User: The target is the P/Homo B domain-containing protein from Paremcibacter congregatus.

Target sequence: MFHWRERTLKKNSTLLYIYLNSIGRIMKTTLLKSAATLAIVSGFMMPMAAMATPATYTQASGQAITDNTSLVSNMLINDTGMIDGLTIELDIEHTWIGDLIIQLTGPDGFTTITLMDRPGIVGGGCCGDSSDFVFGTSVIFDDAALTAAEDAGAGLGGGDDAGGTYAPDGLLSTFVGGNLAGTWSLSISDNFGGDTGNLRSWSLNVDVTSVPEPEILALFGFGLIGMGALRRRRQS

Starting nanobody sequence: QVQLQESGGGLVQAGGSLRLSCAVSGITGSIRDAYWYRQAPGKQRELVAIIFRDGSTNYADSAKGRFTISRDNTKNTVYLQMDNLKPEDTAVYYCNARIRRDDYWGQGTQVTVSS

Backbone model:
Amino acid sequence: MFHWRERTLKKNSTLLYIYLNSIGRIMKTTLLKSAATLAIVSGFMMPMAAMATPATYTQASGQAITDNTSLVSNMLINDTGMIDGLTIELDIEHTWIGDLIIQLTGPDGFTTITLMDRPGIVGGGCCGDSSDFVFGTSVIFDDAALTAAEDAGAGLGGGDDAGGTYAPDGLLSTFVGGNLAGTWSLSISDNFGGDTGNLRSWSLNVDVTSVPEPEILALFGFGLIGMGALRRRRQS
Amino acid sequence: QVQLQESGGGLVQAGGSLRLSCAVSGITGSIRDAYWYRQAPGKQRELVAIIFRDGSTNYADSAKGRFTISRDNTKNTVYLQMDNLKPEDTAVYYCNARIRRDDYWGQGTQVTVSS
Repeated sequence: MFHWRERTLKKNSTLLYIYLNSIGRIMKTTLLKSAATLAIVSGFMMPMAAMATPATYTQASGQAITDNTSLVSNMLINDTGMIDGLTIELDIEHTWIGDLIIQLTGPDGFTTITLMDRPGIVGGGCCGDSSDFVFGTSVIFDDAALTAAEDAGAGLGGGDDAGGTYAPDGLLSTFVGGNLAGTWSLSISDNFGGDTGNLRSWSLNVDVTSVPEPEILALFGFGLIGMGALRRRRQS
Repeated sequence: QVQLQESGGGLVQAGGSLRLSCAVSGITGSIRDAYWYRQAPGKQRELVAIIFRDGSTNYADSAKGRFTISRDNTKNTVYLQMDNLKPEDTAVYYCNARIRRDDYWGQGTQVTVSS
């Protein structure tokens, strides 16, 4: 609630007050010199709380992850809206997760975060984590996860299933406030020889906010208190 | 304590250059994703450049061809070389670095480009 209010107020300062025609029409017909009329108009002009709506988008792949190669899987989303939250789930197998670099790029083709970057690799060390991803056990990236992606497979051995929920090496919240619609790209590279895998599918779980029409908010103004930019409209 | 200290901002004439530095101290791990953002007066903060752990980079369209992000992992420092500066590049520039599951921000450094 509180973080929503701050962001909404900032974003609404330009949008909020295109409202003016509706207030003008109402004030001509219904403003009959009553304080109750002003309270009703102010109530109608209060910005409706924008609610995030969950949505899930899934892209089939079936592409192999081979030694010293990379794949890119593209997901086209036609639905519009502003991203308020995001997690990503992979249906993936790989025999040595310490070889993997996994990145997500948003619809602008530029904003990119690292989901995973060769877990278990340390500065002077040779080798990443030897555990597996196994089909049927989800690999989920969520900013709120308790385990960092760089720690995936810690305490496991070769052949062990490291599937689970991880906090990515970048922040998925980097996409918040951006557009949902467009092409999302998942890239997976295998950065060492000897091990292979496959990406069967991946899913974006998004909280999406539809932006209300800002002209209505601007037409009604901010009410009678605190918004001096509309003094001419008051006419007293 | 992890701290990000930006430096290298200042006043420069249009067409000039600046090199911003972001020195990261107090870490026991490595810097993962690193970013430069900027915020001009009265505008939303915007992402300008990205550098990944392996040194690969991405740029916003406004920065391509003029700005270069780089990193020195031995010094835990991220750089932004800004060339051919324009008055519209005037902003506070923020360094952002991802370390383990945490996200760290510098205090910002002012860049002012006069016409």

Advisor: All the structures and binding effects discussed here are computed predictions, not measurements.

User: Numbering sequentially along each chain, how does R100->G in the nanobody's CDR3 fare?

Advisor: It ranks far lower than the starting design, which stays the reference. R100 forms salt bridges with the target's E150 and D151, acidic neighbours on a helix. Glycine has no side chain to offer them and may also loosen the loop. The mutant cannot be placed reliably on the target.

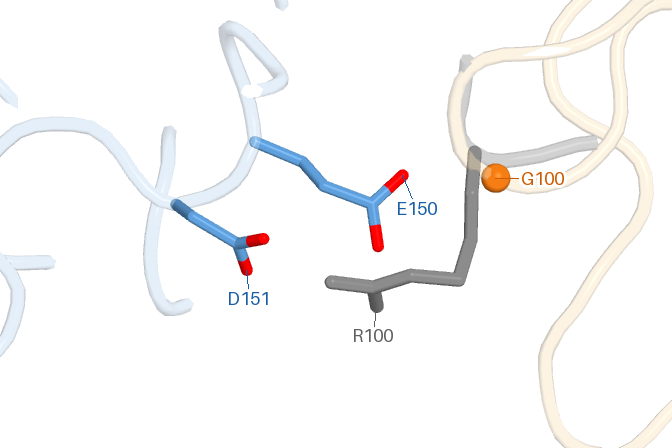
R100->G overlaid on the reference pose, with the old side chain gray, the new residue orange and target residues E150 and D151 blue. Throughout, dashed lines are the polar contacts of just the one model drawn; the description keeps to bonds found in a majority of the models.

User: What about R98->V, also in CDR3?

Advisor: This mutant ranks higher and becomes the reference, so V98 carries forward. R98 hydrogen-bonds to the backbone of the target loop at P168, D169 and G170. Valine gives up those bonds and a contact with L171, but still rests against D169 and G170. Meanwhile, binder D33 gains a backbone-to-backbone hydrogen bond with target D169, and binder R101 bonds to the backbone of target L146. The smaller side chain may let its neighbours settle closer.

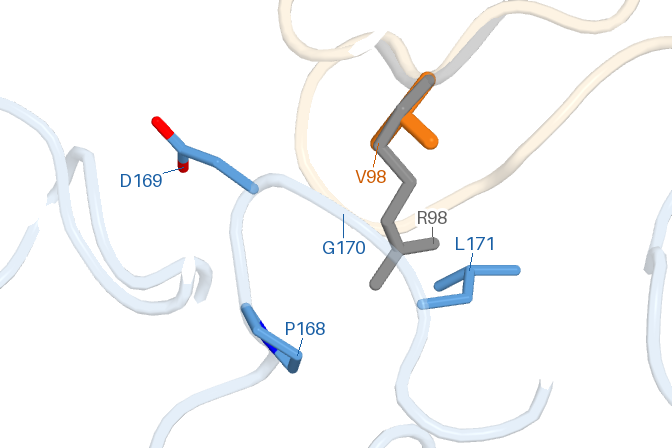
R98->V, with the old binder overlaid on the mutant's pose, beside target residues P168, D169, G170 and L171.

User: How does D103->V in CDR3 compare?

Advisor: It ranks lower. Valine touches target L171 just as aspartate does, but the binder shifts. Its R101 gains a salt bridge with target D151, while its D33 loses packing and a backbone hydrogen bond at target T114. Those losses may outweigh the gain.

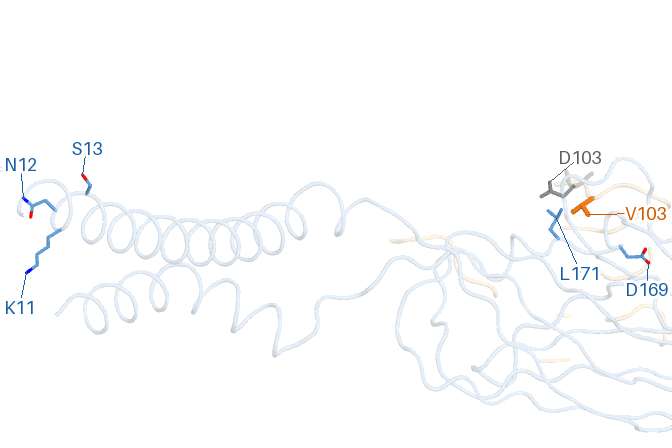
D103->V with target residues K11, N12, S13, D169 and L171.

User: What does N58->L do in CDR2?

Advisor: The mutant ranks far lower. N58 lies against target F110 and hydrogen-bonds to its backbone and to T112. Leucine is similar in size, but its side chain cannot make such bonds, which may be why no dependable binding pose emerges.

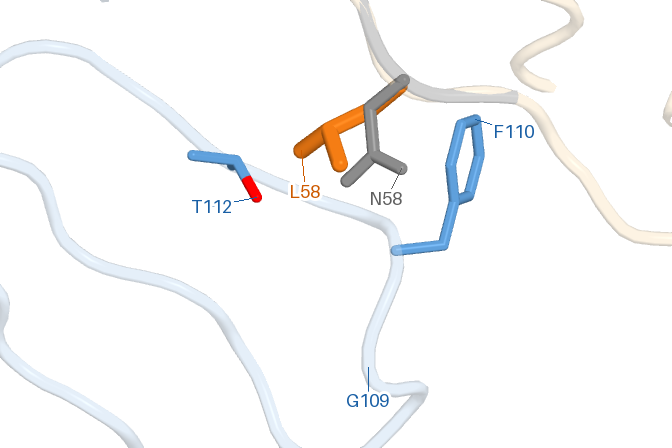
N58->L overlaid on the reference pose near target residues G109, F110 and T112.

User: And D103->K in CDR3?

Advisor: That ranks far below the reference. Lysine keeps the contact with target L171 and adds a hydrogen bond to T174. However, the binder moves, and its D33 loses hydrogen bonds to the target backbone at T114 and D169. The new bond apparently cannot make up for this disturbance.

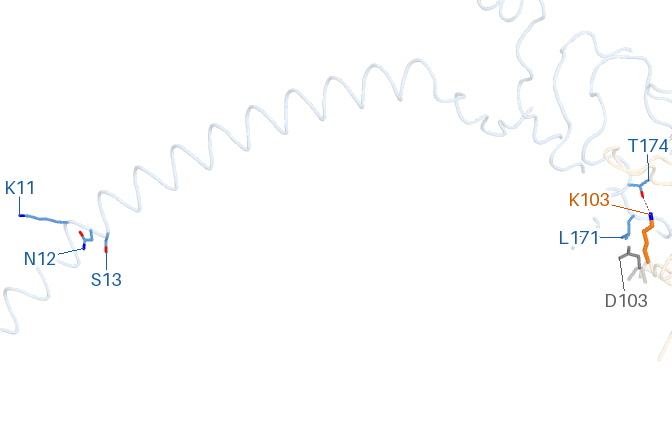
D103->K with target residues K11, N12, S13, L171 and T174.

User: What happens with I50->W in CDR2?

Advisor: It ranks much lower. I50 nestles against target F110, T111 and T112, where a loop runs into a strand. With tryptophan, the prediction finds no convincing placement, suggesting that the large ring does not fit there.

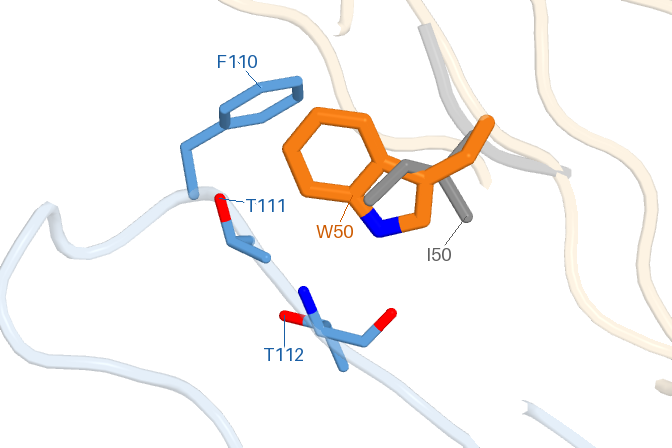
I50->W overlaid on the reference pose beside target residues F110, T111 and T112.

User: Where does the CDR3 mutation D103->S land?

Advisor: Lower than the reference. Serine preserves the contact with target L171, and binder Y35 picks up a hydrogen bond to the backbone of target T112. But binder R32 loses packing against target E150, and binder D33 loses both its packing against T114 and its backbone bond with D169. Again, the cost seems to arise away from the mutation.

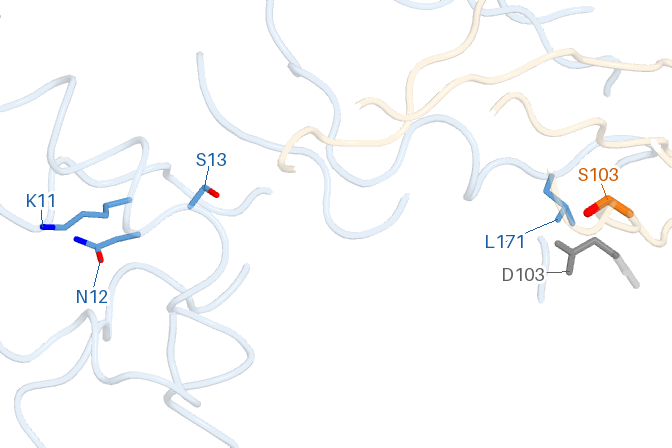
D103->S with target residues K11, N12, S13 and L171.

User: How about R100->S in the same loop?

Advisor: This one ranks lower. Serine only grazes target E150, and arginine's salt bridges with E150 and D151 are gone. A short polar group probably lacks both the reach and the charge for this acidic patch.

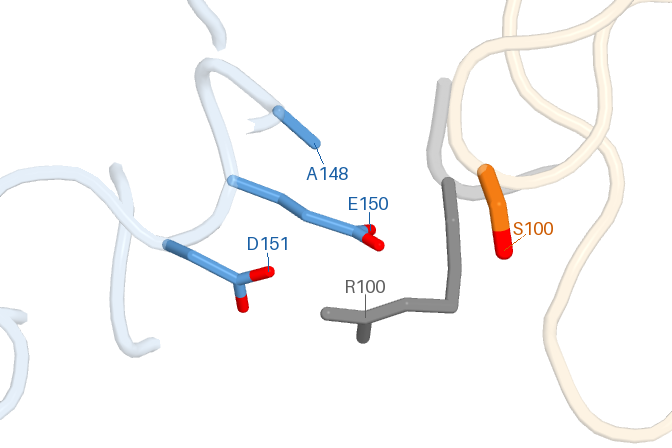
R100->S with target residues A148, E150 and D151.

User: What is the result of I50->T in CDR2?

Advisor: The mutant ranks lower. Where isoleucine contacts target F110, T111 and T112, the smaller, more polar threonine merely brushes T112. Together with the tryptophan result, this suggests a site suited to a medium-sized hydrophobic side chain.

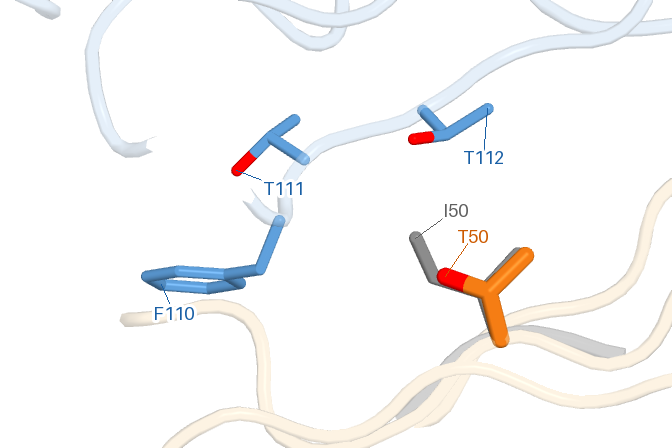
I50->T with target residues F110, T111 and T112.

User: And R100->E in CDR3?

Advisor: It ranks far lower. Glutamate puts a negative charge where arginine pairs with target E150 and D151, and the complex has no reliable predicted arrangement. Repulsion is a likely contributor, while loss of the positive charge is common to all three replacements here.

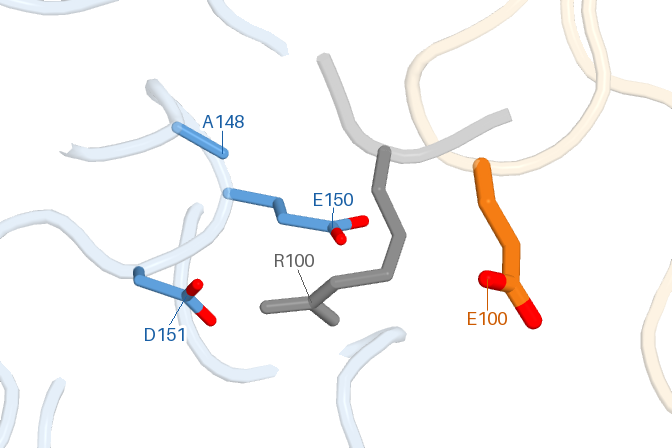
R100->E with target residues A148, E150 and D151.

User: How does D103->Q in CDR3 do?

Advisor: It ranks lower. Glutamine still meets target L171, but the pose changes. Binder R32 and Y35 gain bonds to the target backbone at D117 and T112, respectively. In exchange, R32 loses packing against E150 and D169, and binder D33 loses its bond to the T114 backbone.

Every replacement for D103 keeps the L171 contact, so that contact does not explain the rankings. Neutral residues rank lower and lysine far lower, hinting that the negative charge matters, though no salt bridge is predicted for it.

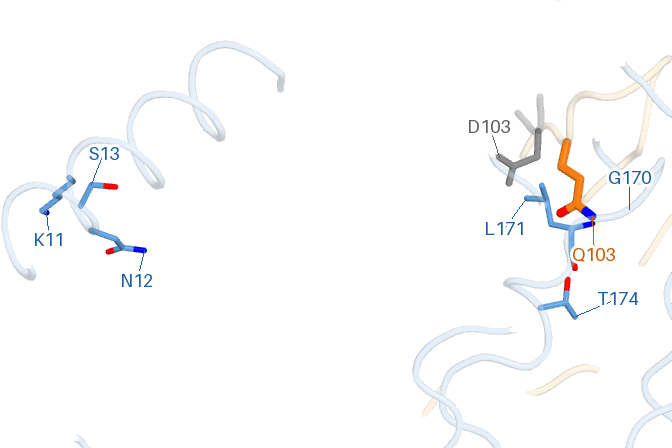
D103->Q with target residues K11, N12, S13, G170, L171 and T174.

User: What about R32->N in CDR1?

Advisor: The mutant falls far lower in rank. R32 forms salt bridges with target E150 and D169. Asparagine hydrogen-bonds to E150 and touches D169, but has no charge to pair with either. Binder D33 also loses its hold on D169. Neutral contacts appear to be a poor substitute between these two acids.

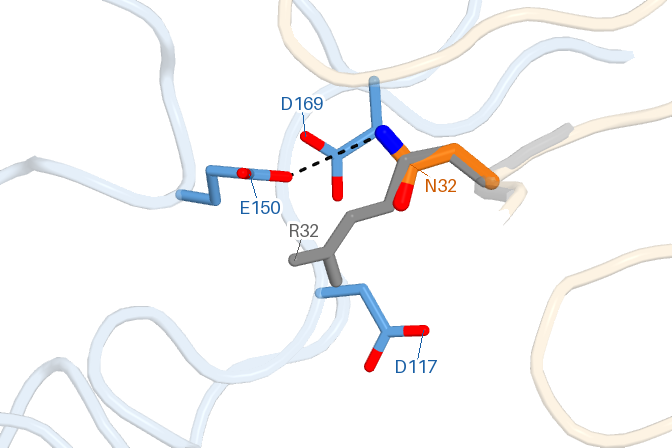
R32->N with target residues D117, E150 and D169.

User: What does D54->S in CDR2 do?

Advisor: It ranks higher, and the reference now carries both V98 and S54. D54 has no consistent target contact, and serine only skims target D117, so direct contacts explain little. One possibility is that removing a negative charge eases repulsion from D117.

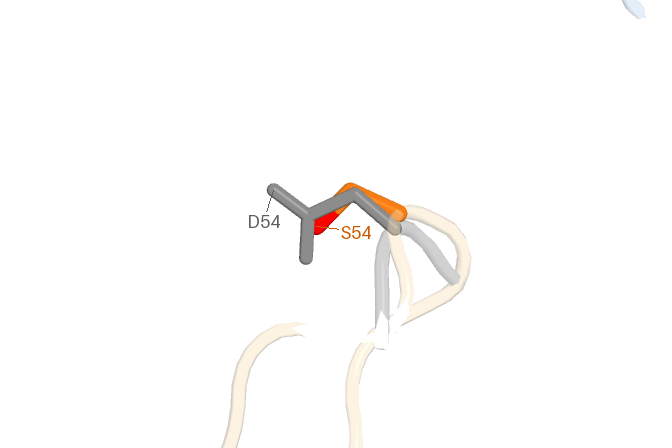
D54->S, with no target residue close enough to be drawn.

User: How does F52->Y in CDR2 compare?

Advisor: It ranks far lower than the new reference. Both rings lie against target T112, and tyrosine adds a hydrogen bond to that residue's backbone, but the binder shifts. Accommodating the hydroxyl may disturb the wider fit, although the contacts alone do not account for so large a drop.

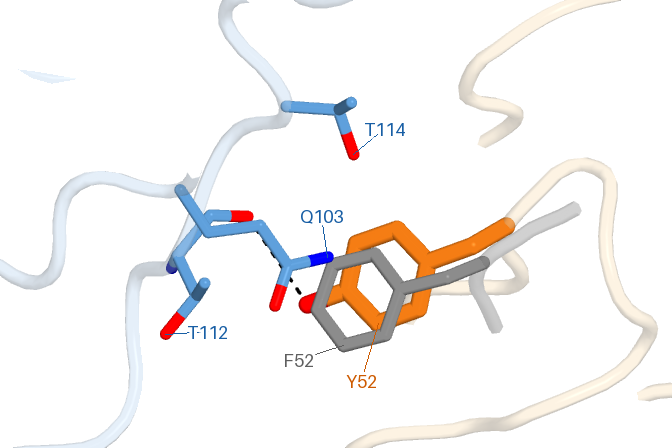
F52->Y with target residues Q103, T112 and T114.

User: And R101->F in CDR3?

Advisor: That mutant ranks much lower. R101 hydrogen-bonds to the target backbone at A145 and L146 and lies along L146, T147, A148 and A167. Phenylalanine finds no lasting contact. The pose moves, binder D33 loses its contacts with target D169, and binder R53 loses packing against target D117. This loop surface seems to suit a flexible chain tipped with hydrogen-bond donors better than a nonpolar ring.

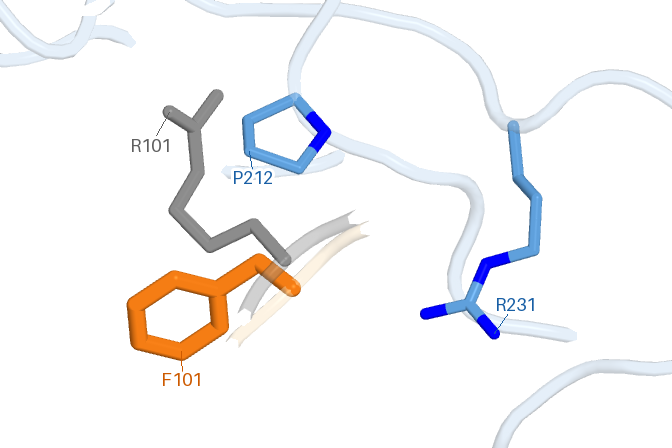
R101->F, with the old binder overlaid on the mutant's pose and target residues P212 and R231 drawn.

User: What happens with Y35->I in CDR1?

Advisor: It ranks far lower. Y35 hydrogen-bonds to the backbone of target T112, within a strand. Isoleucine has neither the reach nor the hydroxyl, which may explain why the mutant's position on the target becomes uncertain.

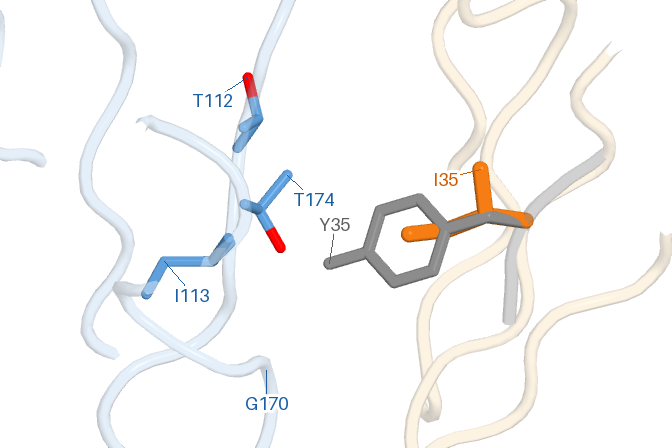
Y35->I overlaid on the reference pose near target residues T112, I113, G170 and T174.

User: How does R32->D in CDR1 rank?

Advisor: Far lower than the reference. A short acid replaces the arginine that bridges target E150 and D169, and no trustworthy pose results. Repulsion probably contributes, but since neutral asparagine also fares poorly, losing the long, positive side chain may be damaging enough.

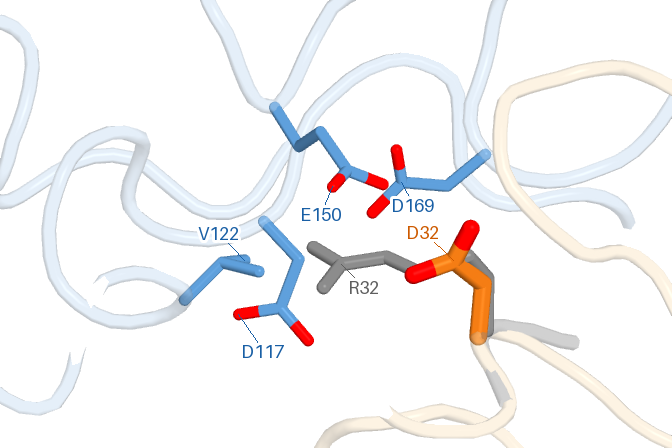
R32->D overlaid on the reference pose near target residues D117, V122, E150 and D169.

User: Which design is best overall, and what does this target want from a binder?

Advisor: The design combining R98->V and D54->S is best. It ranks far higher than the start, and its interface is predicted with confidence.

Its sequence is: QVQLQESGGGLVQAGGSLRLSCAVSGITGSIRDAYWYRQAPGKQRELVAIIFRSGSTNYADSAKGRFTISRDNTKNTVYLQMDNLKPEDTAVYYCNAVIRRDDYWGQGTQVTVSS

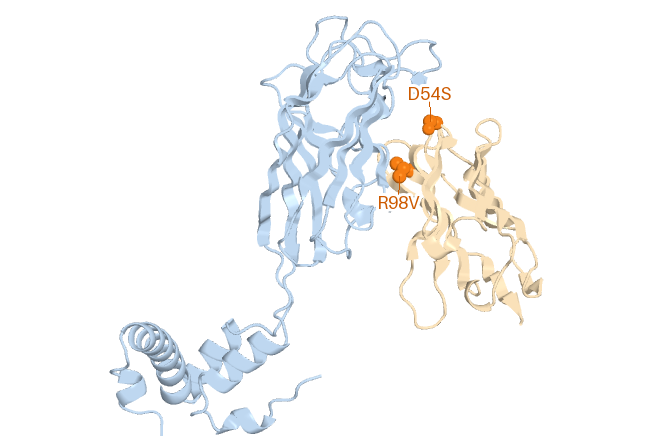
The whole final complex, with the target pale blue, the binder pale orange and the side chains from R98->V and D54->S as orange spheres.

The predictions favor long, positive side chains facing the target's acids: binder R32 against E150 and D169, and binder R100 against E150 and D151. They also favor arginine at binder position 101, bonding to the target backbone at A145 and L146.

Along target F110 to T112, they favor close fit and well-placed hydrogen bonds. The binder supplies a medium hydrophobic side chain at I50, a ring without a hydroxyl at F52, and backbone-bonding groups at Y35 and N58.

Other binder residues contribute modelled contacts but are untested by mutation. D33 bonds to target T114 and D169, R53 forms a salt bridge with target D117, and framework L47 and A60 rest against target F110.

Elsewhere on the binder, the predictions prefer a compact valine at 98, a neutral serine at 54 and the original aspartate at 103. They argue against removing or reversing the charges at 32, 100 and 103, putting a bulky or small polar residue at 50, and trading the hydrogen-bonding side chains at 35, 58 and 101 for nonpolar ones.